Substitutions in a minibinder against a Trujillella endophytica MarR-family regulator

The target was a DNA-binding transcriptional regulator of the MarR family from Trujillella endophytica.

Target sequence: MMNPVPRDSAVGQVDGFSADAMLPLTGVDGPDLQTAVYDIVTWATSATLLRRLMAAGDFPLREDAAAFRLFLQLVYRGAARPTEVAAAIETSRSNVARIGRRLEDAGLVARRPDPEDDRAVVLGLTEDGRVVGRRILDTGLRLFSPVLAGWSATDVATLQRLLLDLAGRLRTP

The site combined helix and loop residues, with a small nonpolar patch among several arginines and an acidic loop. The binder, an 82-residue minibinder, met it with two helices. Structures and outcomes alike were computed, so even the plausible effects on binding remain predictions.

Starting binder sequence: SSGSSEANAALAASLKEEIEDVIKYIKEKQEKLKKLIEAFIAAGGDPGDDDMVDAIDRTAEAIKFLQEVLGELIQMYLAVTS

The predicted pose of the binder on its target:
Amino acid sequence: MMNPVPRDSAVGQVDGFSADAMLPLTGVDGPDLQTAVYDIVTWATSATLLRRLMAAGDFPLREDAAAFRLFLQLVYRGAARPTEVAAAIETSRSNVARIGRRLEDAGLVARRPDPEDDRAVVLGLTEDGRVVGRRILDTGLRLFSPVLAGWSATDVATLQRLLLDLAGRLRTP
Amino acid sequence: SSGSSEANAALAASLKEEIEDVIKYIKEKQEKLKKLIEAFIAAGGDPGDDDMVDAIDRTAEAIKFLQEVLGELIQMYLAVTS
């Protein structure tokens, strides 16, 4: 995936088009970490992967990407207040309420008292929601596992260790 | 090599099938959206009719999502066949 090239590049001009406009700014001298991270994030957040997960995992709200994103937030992070969900998926609290109703209507999500403060309400997975969530997680592993085909067990274990360490560091200020 | 060419051809065929599937779903959602809008107008076009407005909005968002998927798949297809 190429990064956008600035339009006002100072390199030679042909019809207002930089001579270097077709070239990426990264990875020119071979593979680098920055490009690798960009590629992984692009893949992991692609609309195509999301659709494949919903289809192969038989998500009840087909083609409802907003509902699926909220659902995944609950799968990976557990029950949360609507304001916490809104912040996490970068949308408004009113939009979380609207999406949440669709998930409630599908039987996947319910409101319940916050165990830490019973005056607060959290969105959480129902028993059916947990079944669907497990199916989606298993589907994700099946879609990902061929990517590692041919890797030794040692390399897979090393990857897991390093990725977990990195993810932990990114969560800790 | 012929092995690499065969792998690319199989991937291209798989992507083409996925593209065709997504196009079919977009067309189905566009027809559904048209019918929802027609029903909304026939019912008086009340923007306070939450159920009808939500159905229209959900269908429009599904089309937008599928169009994003289509764009990504076309890029993958071009990359494999170039």

Each mutant was made from the template, meaning the best design up to that point, and was compared with it. All substitutions were in the binder.

Glu68Lys reversed the charge of a helix 2 residue that grazed target Ala47. The mutant came out behind in the prediction and was dropped. The lysine packed against Ala47, so the contacts did not explain the loss, though added positive charge may have been unwelcome at an arginine-rich site.

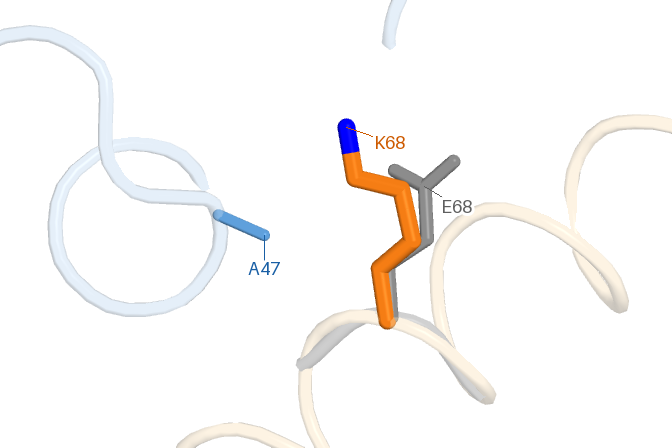
Glu68Lys beside target Ala47, with the old side chain in gray, the new one in orange and the target residue in blue. Here and below, any dashes link polar atoms that lie close in one sampled model; the text follows the consensus of the predictions, so the two can differ.

Asp50Glu and Arg58Ser were made together on helix 2. Asp50 had no lasting target contact, while Arg58 formed a salt bridge with target Asp64 and lay against the like-charged target Arg102. This mutant was a better predicted binder and became the template. Glu50 stayed off the target, and Ser58 gave up the salt bridge but still rested on Arg102. Relief of repulsion between the arginines was the likely reason, although neither substitution was tested alone.

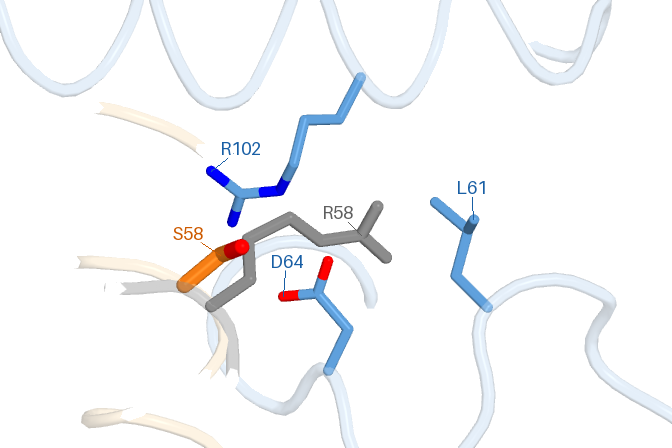
Arg58Ser with target Leu61, Asp64 and Arg102.

Val22Ile on helix 1 was paired with Leu73Met on helix 2. The valine sat against target Arg51, and the leucine only brushed target Thr48 and Arg52. A large predicted loss followed, and the template was kept. Met73 made the same faint contacts, but Ile22 hardly reached Arg51, which also lost its salt bridge with binder Asp21. The reshaped side chains may have disturbed the fit around that arginine.

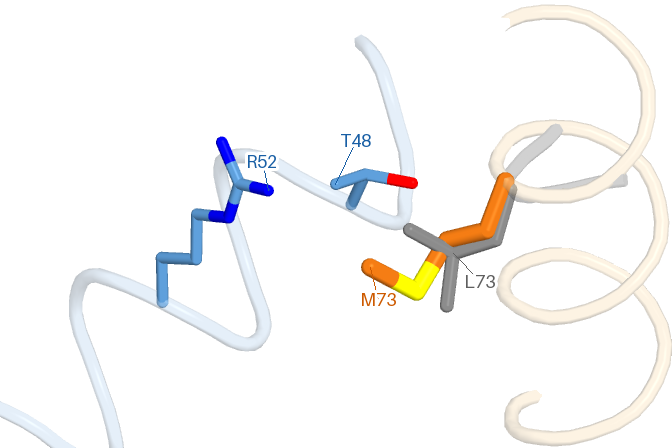
Leu73Met with target Thr48 and Arg52.

Tyr25Ser removed a helix 1 ring that lay against target Glu63. The substitution was expected to enhance affinity, and it joined Asp50Glu and Arg58Ser in the template. The serine made only glancing contact with target Arg51 and Glu63, which did not account for the gain. Perhaps a small polar residue left these charged side chains more room and better access to water.

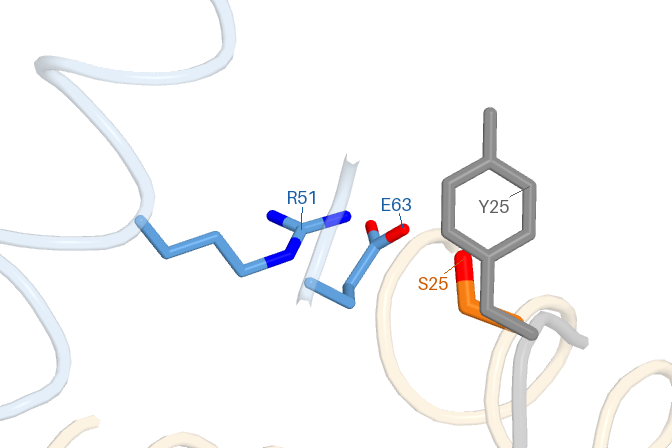
Tyr25Ser with target Arg51 and Glu63.

Lys29Tyr and Phe40Trp both fell on helix 1. Lys29 had formed a salt bridge with target Glu63 in the starting design but now only skimmed it and target Arg62, and Phe40 had no stable target contact. Predicted binding was about the same, so the template stood. Tyr29 hydrogen-bonded to the Arg62 backbone and packed against Glu63, binder Leu66 gained contact with target Arg51, and Trp40 stayed out of the interface. The added contacts brought no evident benefit.

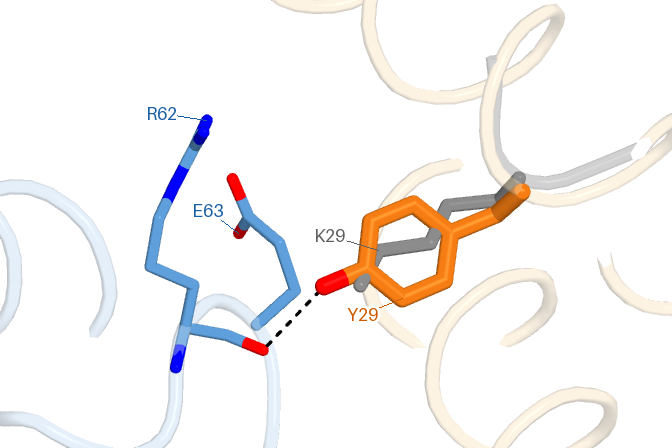
Lys29Tyr with target Arg62 and Glu63.

Lys29Tyr was next combined with Met52Lys, replacing the same lightly engaged lysine and a helix 2 methionine that had no regular target partner. The mutant came out level in the prediction and was not adopted. Tyr29 and Leu66 repeated their new contacts, binder Ser25 gained a hydrogen bond to target Arg51, and Lys52 found no partner. In both Tyr29 mutants, the new hydrogen bonds may merely have replaced bonds to water.

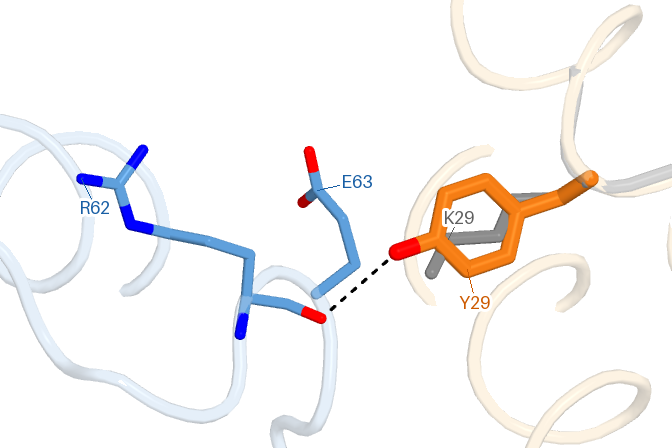
Lys29Tyr, from the pairing with Met52Lys, beside target Arg62 and Glu63.

Glu18Arg and Leu73Ser changed a helix 1 glutamate that was salt-bridged to target Arg52 and a leucine that by now rested on target Thr48. By the model, this mutant was far less likely to bind, and it was discarded. It could not be placed reliably on the target, so its contacts were unknown. Facing Arg52 with another arginine and removing nonpolar packing could both have contributed.

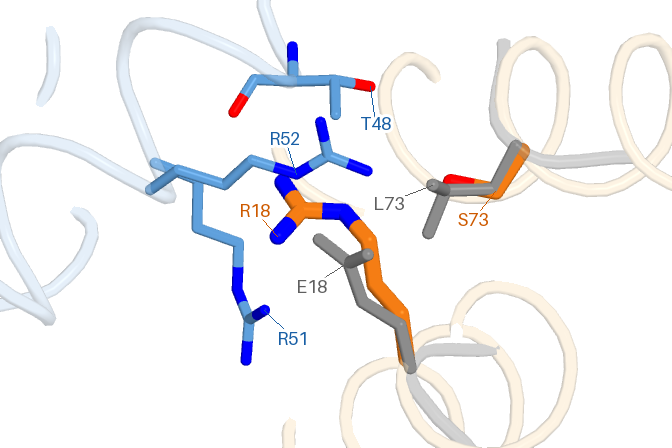
Glu18Arg and Leu73Ser, overlaid on the template's pose, with target Thr48, Arg51 and Arg52.

Glu18Met and Ala62Asn replaced the same partner of target Arg52 and a helix 2 alanine that sat against target Glu63. The pair came out far behind in the prediction and was not kept. Met18 had no lasting target contact, and Asn62 only grazed target Glu63, Asp64 and Ala65. Binder Leu66 picked up target Arg51, but Val22 lost its packing there and Leu73 came away from target Thr48. The missing salt bridge, the larger residue at position 62, or both may have shifted the helices.

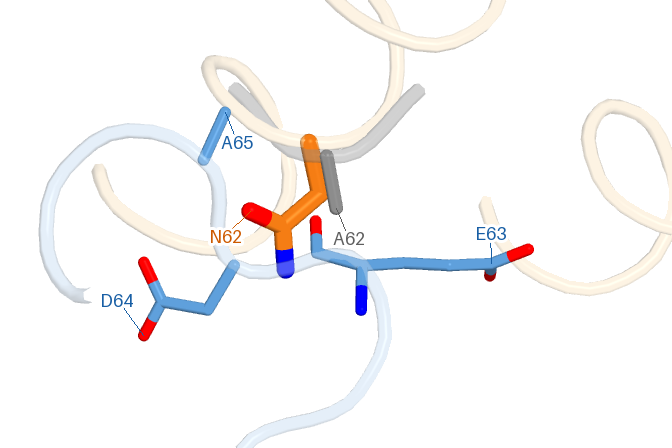
Ala62Asn with target Glu63, Asp64 and Ala65.

Val22Ile was then made alone, adding one carbon to the valine that lay against target Arg51. The result was a poorer predicted binder, and valine stayed. Ile22 still packed against Arg51, so the contacts offered no clear cause. Since both mutants carrying isoleucine fell behind, the space probably suited the smaller residue.

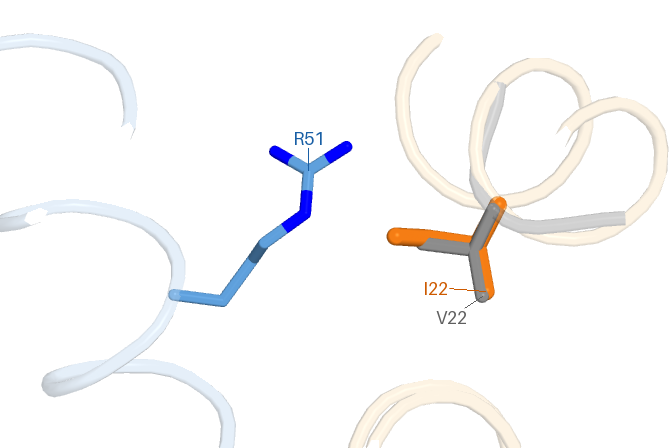
Val22Ile with target Arg51.

Asn8Arg altered an early helix 1 residue with no persistent target contact. Predicted binding was essentially unchanged, as was the template. The arginine also stayed clear of the target, presumably too far away for its charge to matter.

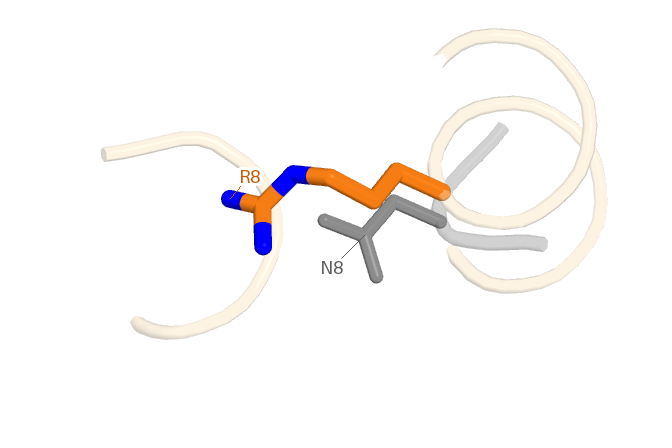
Asn8Arg, with no target residue near enough to be drawn.

Asp21Lys and Val69Asn involved both helices. Asp21 formed a salt bridge with target Arg51, and Val69 nestled against target Ala47, Thr48 and Arg51. Together the substitutions were expected to reduce affinity sharply, and neither was retained. No dependable bound arrangement emerged. A lysine could have repelled Arg51, and an asparagine could have been costly to bury, but their effects could not be separated.

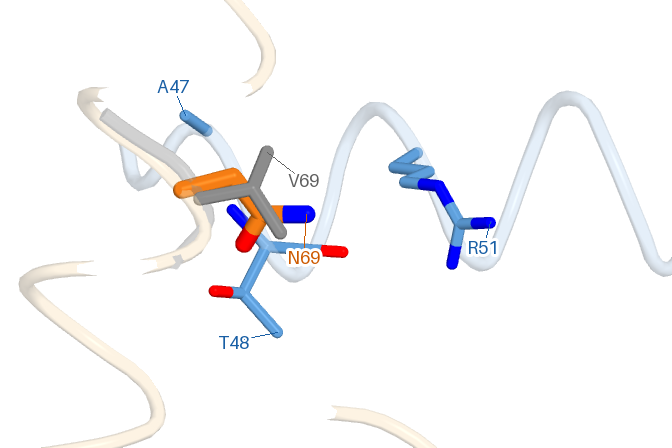
Val69Asn, overlaid on the template's pose, with target Ala47, Thr48 and Arg51.

Lys64Gln removed a charge from a helix 2 position that did not steadily engage the target. There was no clear predicted gain or loss, and the lysine was kept. The glutamine was equally unengaged, suggesting that this position contributed little to the interface.

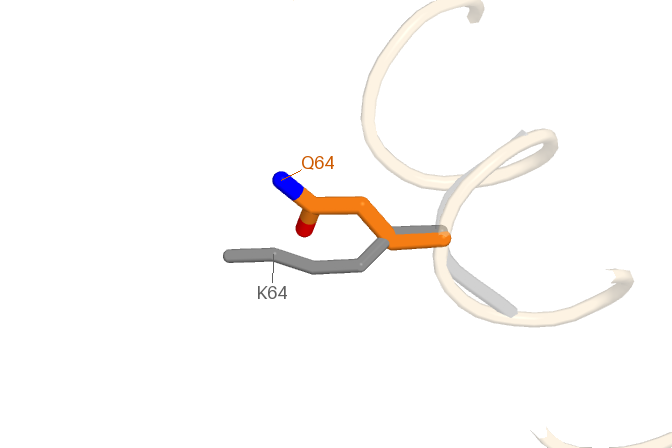
Lys64Gln, with no target residue within drawing range.

Phe65Val shrank a helix 2 residue whose ring lay against target Ala47, Leu50, Arg51, Met54, Glu63 and Ala65. The mutant was a far poorer predicted binder and was set aside. The model found no convincing way to seat it on the target. Valine, although nonpolar, was probably too short to fill the patch that the ring had covered.

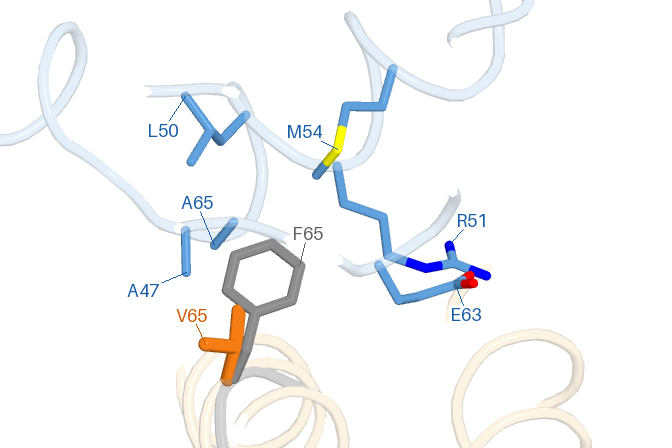
Phe65Val, overlaid on the template's pose, with target Ala47, Leu50, Arg51, Met54, Glu63 and Ala65.

Leu66Tyr and Leu73Ile replaced helix 2 leucines that rested on target Glu63 and Thr48, respectively. The predicted loss was large, and both leucines stayed. Tyr66 packed against target Arg51 as well as Glu63, while Ile73 scarcely reached Thr48. Arg51 gained a salt bridge with binder Glu18 but lost its contacts with Asp21 and Val22, and a salt bridge between binder Asp54 and target Arg102 also disappeared. The bulky ring may have displaced Arg51, though the differently branched isoleucine could have shared the blame.

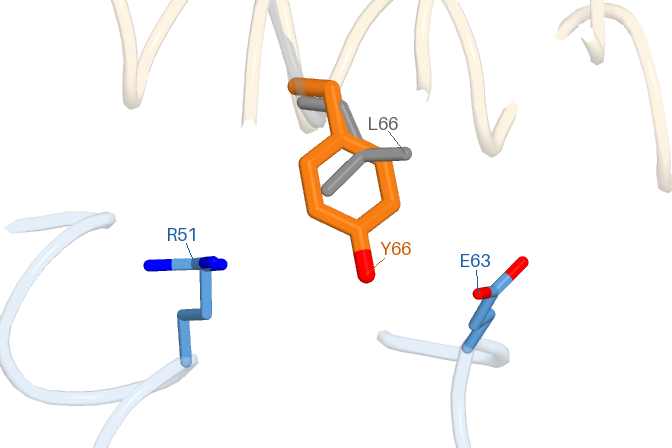
Leu66Tyr with target Arg51 and Glu63.

Ser58Arg and Met76Tyr changed helix 2 residues that lay against target Arg102 and Thr48, respectively. This mutant was less likely to bind, by the model, and did not replace the template. Tyr76 kept the Thr48 contact, while Arg58 again set its positive charge against Arg102, now without the salt bridge to target Asp64. This fitted the repulsion inferred earlier, although an effect of the tyrosine could not be excluded.

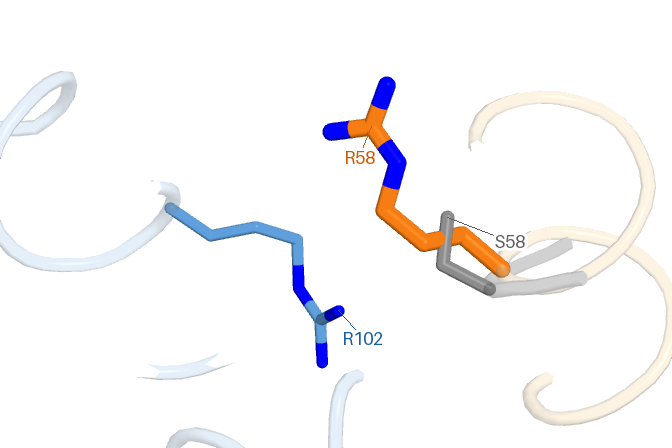
Ser58Arg with target Arg102.

The best design overall carried Tyr25Ser, Asp50Glu and Arg58Ser. It was a far better predicted binder than the starting design, and its interface was modelled with confidence.

Final binder sequence: SSGSSEANAALAASLKEEIEDVIKSIKEKQEKLKKLIEAFIAAGGDPGDEDMVDAIDSTAEAIKFLQEVLGELIQMYLAVTS

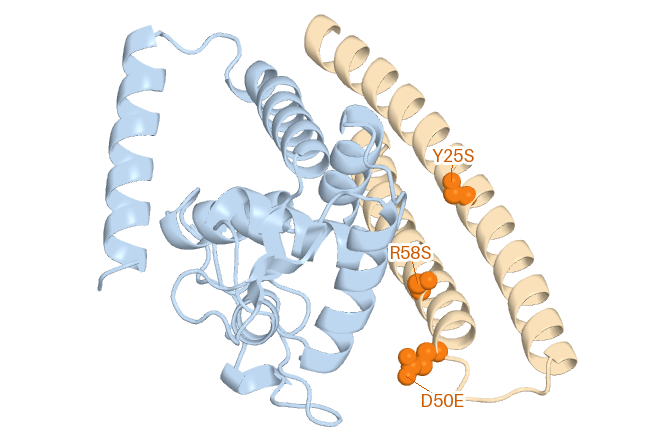
The final complex, with the target in pale blue, the binder in pale orange and the side chains from Tyr25Ser, Asp50Glu and Arg58Ser as orange spheres.

Against this target, the predictions favored a nonpolar face on binder helix 2, centered on a large ring at Phe65. Val69, Leu73 and Met76 extended that face over target Thr48, while Ala62 and Leu66 met target Glu63. Binder Glu72, which was never varied, hydrogen-bonded to the backbone of target Ala47 and Thr48 and to the Thr48 side chain. Around this core, the acidic binder residues Glu18, Asp21 and Asp54 paired with target Arg52, Arg51 and Arg102, respectively.

The predictions also favored compact side chains at several binder positions: valine at 22, serine at 25 and probably serine at 58. They disfavored shrinking Phe65, enlarging Val22 and placing lysine at 68. On the weaker evidence of paired substitutions, they also disfavored positive charges facing the target's arginines, polar residues at 69 or 73, and extra bulk at 62 or 66.